Scientist: A glutamate sits on a loop in an otherwise mostly helical site on our target, the putative DNA repair protein RadC from Wolbachia.

The target sequence is: MNKSKEEIEFRILESKGKALLDREIMETFLSAVHERPQAQEIAKNLVNTYTGVGRILGREMDDLKVIEGVTDSAVAMIMCVKETLETSVMD

The starting minibinder, our first template, is: SVIEELEETIKVVKELIEELENIEKEGIQKEKKNLVIAALKNALSRVEKALSLVKADPAYEDYAEDLIFDVNLAIILVKRFIKKLRN

Folding the sequences together gives this model.
């Protein structure tokens, strides 16, 4: 089976779209505690480091704190999201 | 109105901060609680500033509406955290 140049280009665009969506999701969680430009930068750094929301939520607080720009308030929001999702799944 | 929504949001955030301050925990659970309290105080400061801005200039209403939405999402998440913390 031959992969066309168009198929390869579609997969690249699809993965960039997923990364932008994940950044927007993270940005939304952080916007309660940070102005949007700062929330956007933190979200970018998290997604660039951990590739997606699911992997970010799987990190311990200490692992998140070492990422450039990540604040205690950002860690608190991420922790609340993680615990909300664990409650929905486990309960 | 946006002003009424801001005032209600401020009230709810203050209530959540007070509720968390009255829950006694030790170790890692206390650390988690204190982080959430600090985040709520940050959000509270931002909503109080937005109220002041909107009162001075209605051009800030769009900014305030976005902030209200963001903070209300945080309120939902913190309420879930509190429920889990009380277990």

How do they meet?

Colleague: Every structure and binding effect here is computed, not measured. That glutamate, target E35, meets binder R46 and Y63. The binder's second and third helices also cover target helices bearing A32, V33, S73 and C80.

Scientist: What happens to binding when the binder carries A38H, A39E and K84Y?

Colleague: It probably deteriorates sharply. In the template, A39 rests on target S73, A38 grazes it, and K84 pairs with target E86. The variant has no reliable pose. Larger side chains may crowd S73, but no single swap can be blamed.

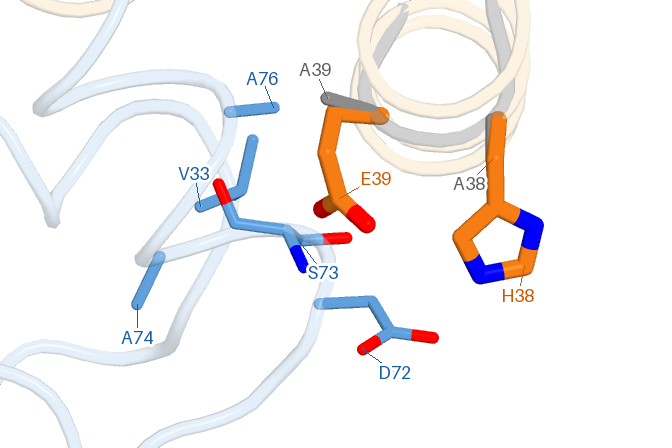
A39E and A38H laid onto the template's pose near target D72, S73 and A76, with old side chains gray, new ones orange and target residues blue. Each close-up shows one of several predicted models, with close polar atoms joined by dashes; a bond that most other predictions lack is treated as absent in the text.

Scientist: Up, down or flat: how does the D70K, V71I, L77M variant affect binding?

Colleague: Flat, by prediction. On helix 3, K70 loses the salt bridge to target R36, I71 stays on target A32, and M77 trades target T84 for F29 and C80, while binder L73 leaves F29. Gains and losses may cancel.

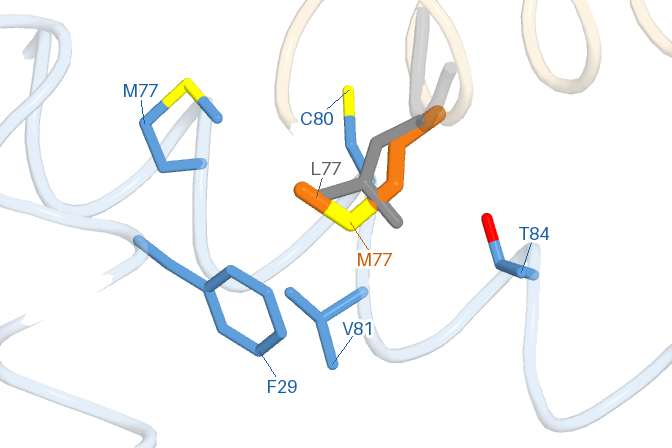
L77M with target F29, C80, V81 and T84.

Scientist: Is binding worse or better with Y63L, L73Y and K84Q?

Colleague: Much worse, the prediction says. The original residues hydrogen-bond to target E35, lie against F29 and pair with E86, respectively. The variant cannot be placed with confidence, so which change matters is unclear.

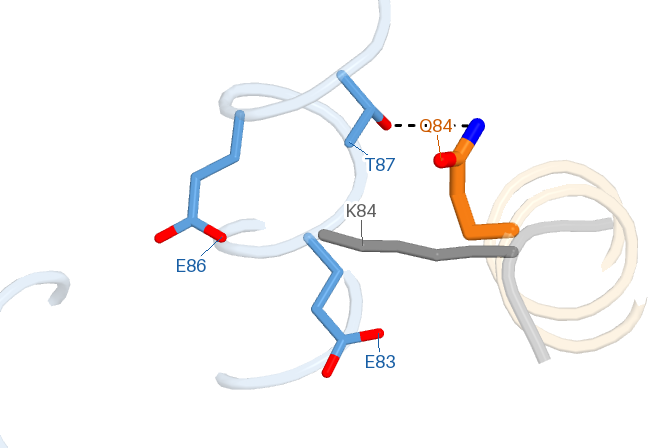
K84Q with target E83, E86 and T87.

Scientist: What happens with D70N alone?

Colleague: Predicted binding improves, and this becomes the template. Neutral N70 replaces the salt bridge to target R36 with a hydrogen bond and touches target A32 as well as S31. Binder D66 takes over the charge pairing with R36, and binder L77 gains target F29. The benefit may come from adding packing while R36 keeps an acidic partner.

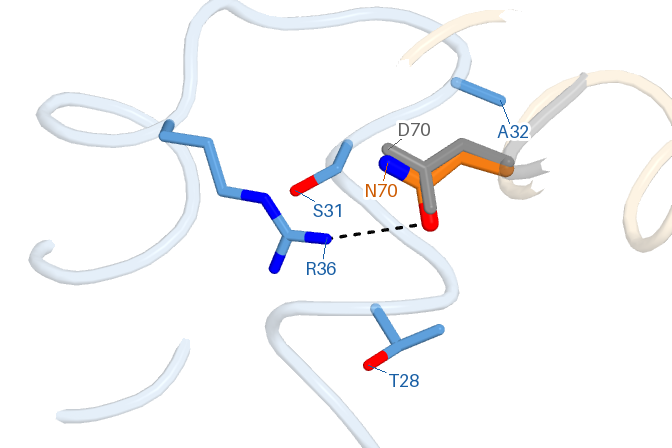
D70N with target S31, A32 and R36.

Scientist: Up, down or flat for F81V?

Colleague: Flat in the model, so F81 stays. Its ring spans target M79, C80 and E83, whereas valine reaches only C80, and binder K84 shifts from packing against E83 to a salt bridge with it. The large ring appears dispensable.

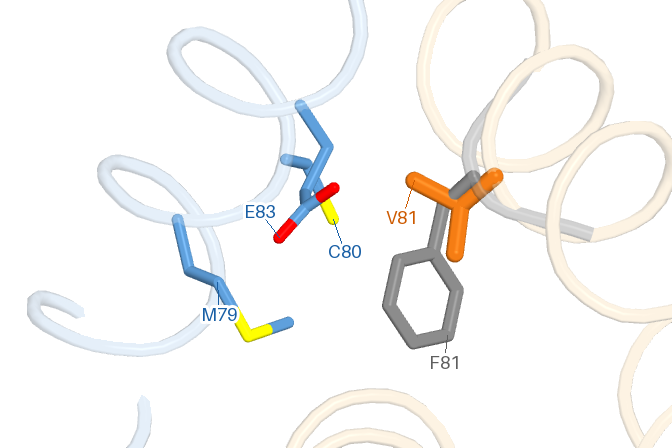
F81V with target M79, C80 and E83.

Scientist: Worse or better with V71F?

Colleague: Far worse, as computed. Either side chain sits on target A32, but binder N70 now loses its packing there and binder Y63 its packing on target E35. The ring probably wedges helix 3 away from a close fit.

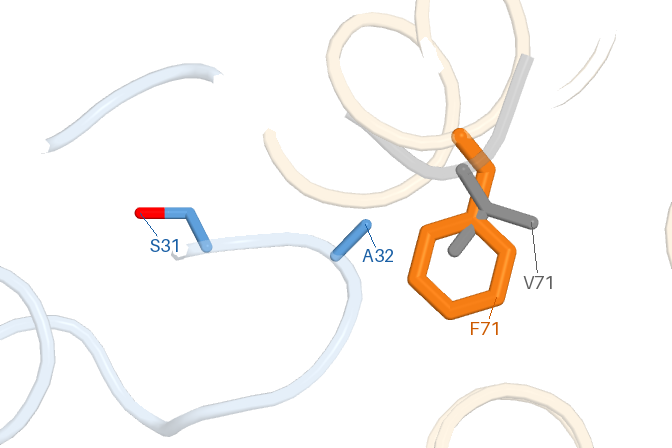
V71F with target S31 and A32.

Scientist: What happens when helix 2 carries N42D?

Colleague: Binding is expected to improve, and the swap joins the template. N42 hydrogen-bonds to the backbone of target V33, while D42 bonds to target S73 instead. A carboxylate is a good partner for a serine hydroxyl, which may contribute.

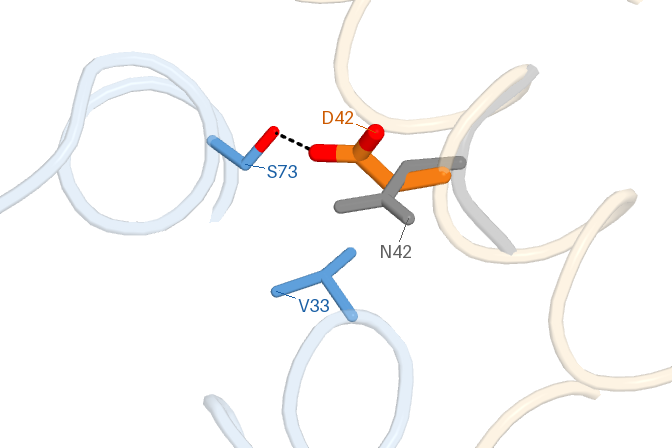
N42D with target V33 and S73.

Scientist: Does R46S send binding up, down or nowhere?

Colleague: Steeply down, by prediction. R46 hydrogen-bonds to the target backbone at S31 and H34, lies along V33, H34 and E35, and forms a salt bridge with E35. Serine keeps no lasting contact, presumably being too short to reach the loop.

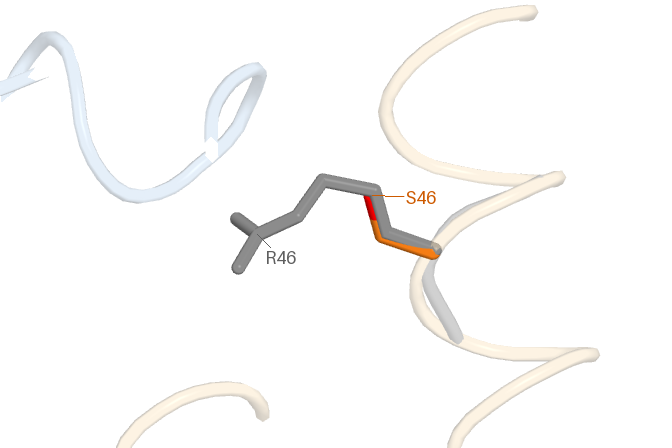
R46S, with the old binder laid onto the new pose and no target residue near enough to draw.

Scientist: Is K84R worse or better?

Colleague: Neither; modelled binding is about unchanged. In this template K84 only brushes target E83, E86 and T87. Arginine settles against E83 and bonds to its backbone without evident benefit, so lysine stays.

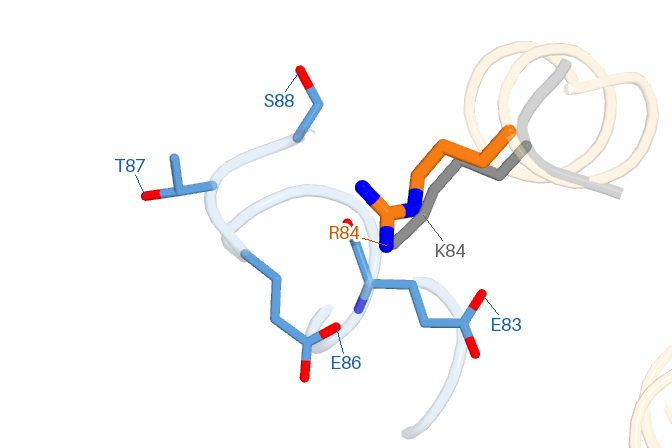
K84R with target E83, E86 and T87.

Scientist: What does D42L do to binding?

Colleague: It is predicted to deteriorate. Leucine leans on target V33 and gives up the hydrogen bond to target S73. Its greasy bulk may fit poorly beside that serine.

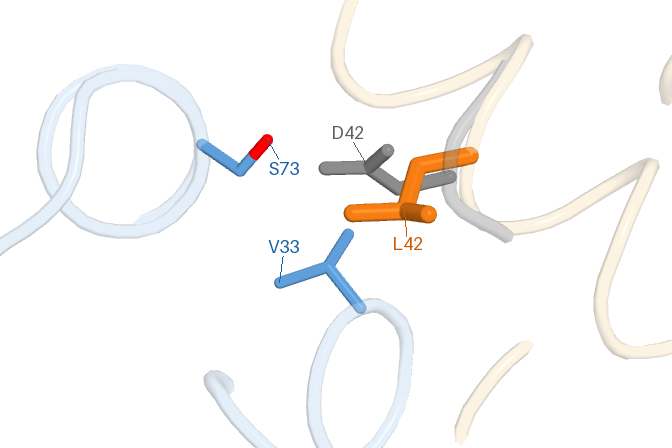
D42L with target V33 and S73.

Scientist: Up, down or flat with E31R, A38T and R80H?

Colleague: Up, as computed, and all three enter the template. E31 pairs with target K65, whereas R31 pairs with target D62 and lies against M61. T38 merely skims target D72 and S73, H80 keeps the contact with target T84, and binder R46 loses a backbone bond to target A32. Position 31 changes its contacts most, but no variant isolates it.

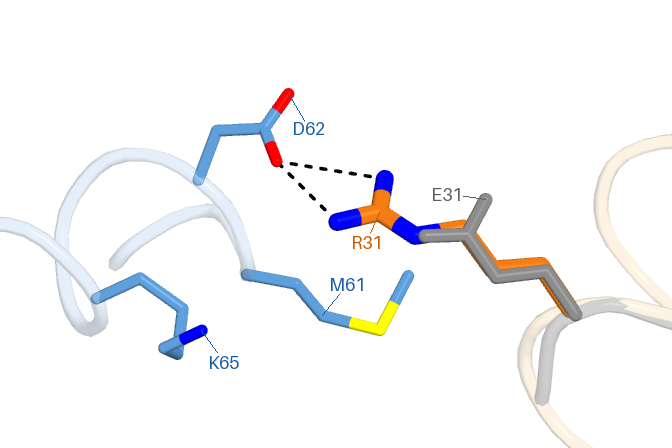
E31R with target M61, D62 and K65.

Scientist: Is binding worse or better with F81Y?

Colleague: Neither, in the prediction, so the template stands. Both rings cover target M79, C80 and E83, and the added hydroxyl finds no apparent partner.

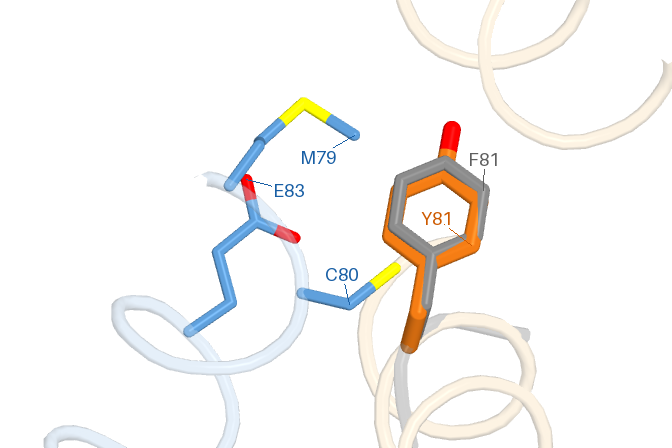
F81Y with target M79, C80 and E83.

Scientist: What happens when the binder carries A39V?

Colleague: Predicted binding deteriorates badly. Alanine sits on target S73, while valine meets target V33, A76 and M77. Binder N70 regains its bond to target R36, but binder R31 and F81 lose target M61 and C80, respectively. Even a little extra bulk here seems to disturb the fit elsewhere.

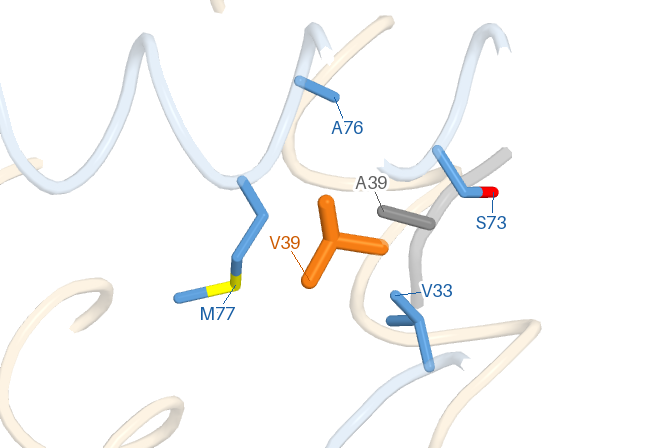
A39V with target V33, S73, A76 and M77.

Scientist: Up, down or flat for R46E, Y63R and H80R?

Colleague: Down, the model suggests. E46 still touches target H34 but loses the backbone bonds and puts a negative charge beside target E35. R63 drops the hydrogen bond to E35, R80 stays on target T84, and binder D66 parts from target R36. Binder K49 picks up E35, perhaps softening the loss.

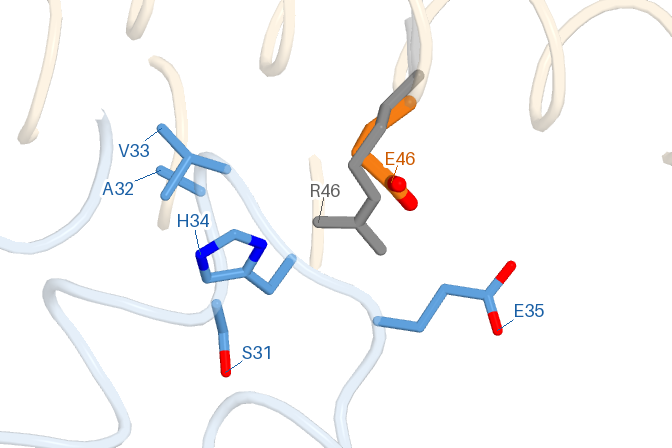
R46E with target S31, V33, H34 and E35.

Scientist: Worse or better with K32H, D42P and L73A?

Colleague: Much worse, by computation. H32 keeps target M79 but loses M61 and the salt bridge to E83. P42 loses the bond to target S73, while position 73 of the binder makes little contact either way. Binder R46 also stops packing against target V33 and H34. Proline may distort helix 2, though its effect is not isolated.

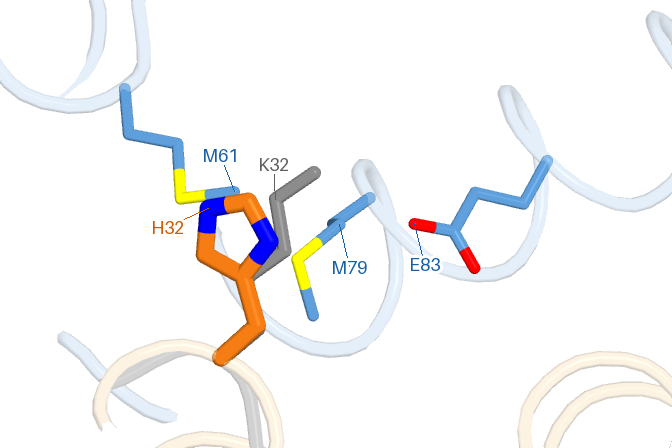
K32H with target M61, M79 and E83, the old binder laid onto the new pose.

Scientist: What happens with A39I, L67Y and V71D?

Colleague: Binding is expected to fall sharply. In the template, A39 meets target S73, V71 meets target A32, and L67 grazes target S31 and A32. No dependable pose emerges for the variant. Crowding at 39 and a buried charge at 71 are plausible causes.

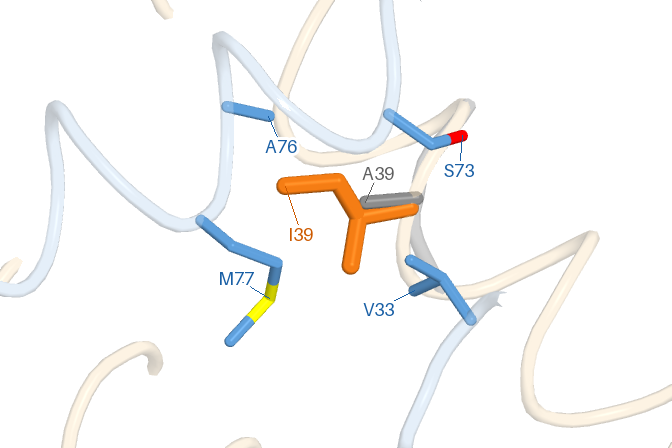
A39I laid onto the template's pose, with target V33, S73, A76 and M77.

Scientist: Up, down or flat with V12T, D42A and A59G?

Colleague: Flat, as modelled, and none is kept. Binder positions 12 and 59 have no stable target contact before or after. A42 stays on target V33 without bonding to S73, so that bond looks optional in this variant, and leucine's trouble may be size.

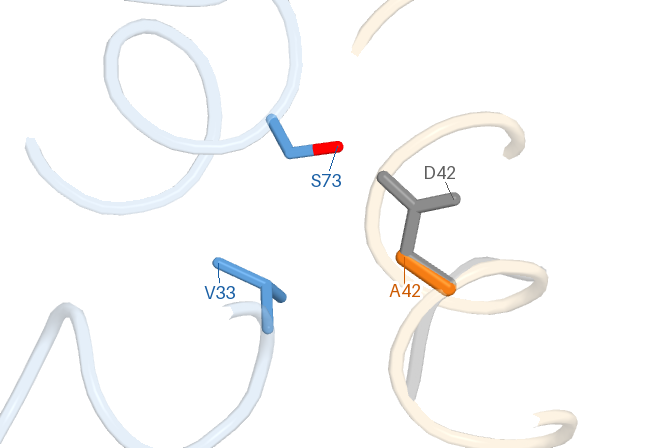
D42A with target V33 and S73.

Scientist: Is binding worse or better with L35R, V36L and K84N?

Colleague: Far worse, by prediction. R35 leaves target D72 and A76 for M61 and D62, while binder R31 loses M61, so the two arginines may compete. L36 rests on target C80, which valine only brushes, and N84 trades target E83 and E86 for T87. Their effects cannot be separated.

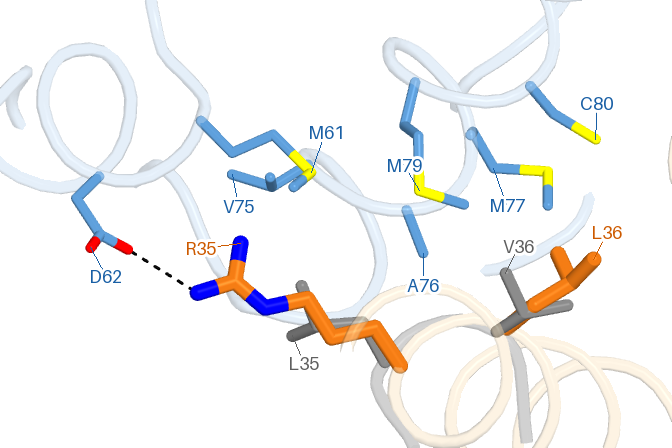
L35R and V36L with target M61, D62, A76 and C80.

Scientist: What happens when the binder carries L73F?

Colleague: Computed binding stays about level, so leucine remains. L73 scarcely reaches target T28. Phenylalanine gains target F29, but binder L77 loses it, which may be an even exchange.

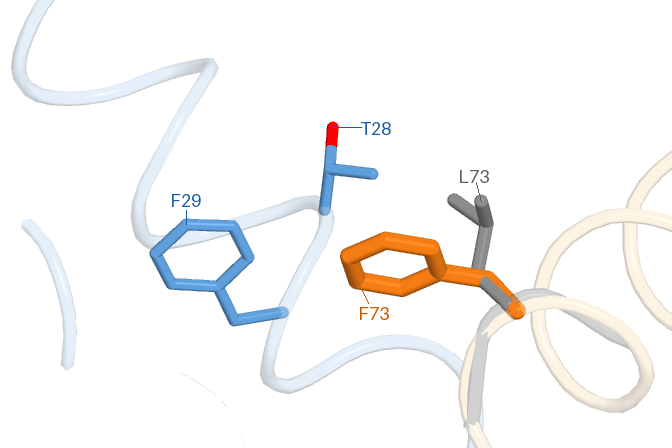
L73F with target T28 and F29.

Scientist: Which design comes out best overall?

Colleague: The template carrying E31R, A38T, N42D, D70N and R80H. It is predicted to bind far better than the start, with a confidently modelled interface.

Its sequence is: SVIEELEETIKVVKELIEELENIEKEGIQKRKKNLVITALKDALSRVEKALSLVKADPAYEDYAEDLIFNVNLAIILVKHFIKKLRN

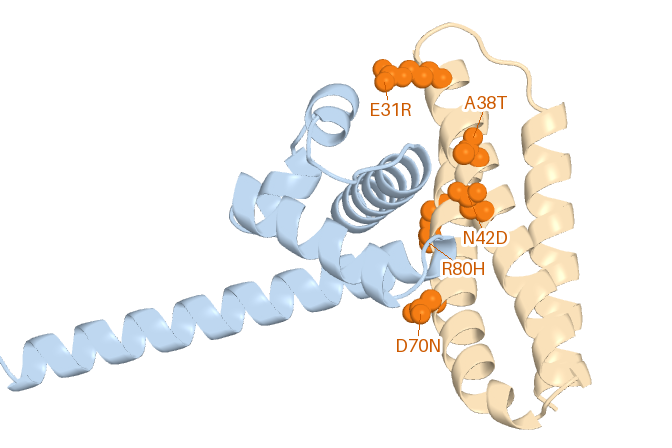
The whole final complex, with the target pale blue, the binder pale orange and side chains that differ from the start as orange spheres.

Scientist: So what does this target want from a binder?

Colleague: The predictions favor arginine at binder position 46, long enough to grip the target loop's backbone and pair with E35, with binder Y63 alongside. They favor compact side chains where the helices meet: alanine at 39 against target S73, and valine or perhaps isoleucine at 71 against target A32. Aspartate suits 42, though alanine seems tolerated, and asparagine suits 70, with binder D66 pairing with target R36.

The best design also matches target D62 and E83 with binder R31 and K32, and keeps binder L35 on target D72 and A76, though the evidence for these comes only from combined swaps. Binder positions 73, 81 and 84 accept the single swaps tried. The predictions disfavor a short or acidic residue at 46, leucine at 42, extra bulk at 39 and an aromatic ring at 71.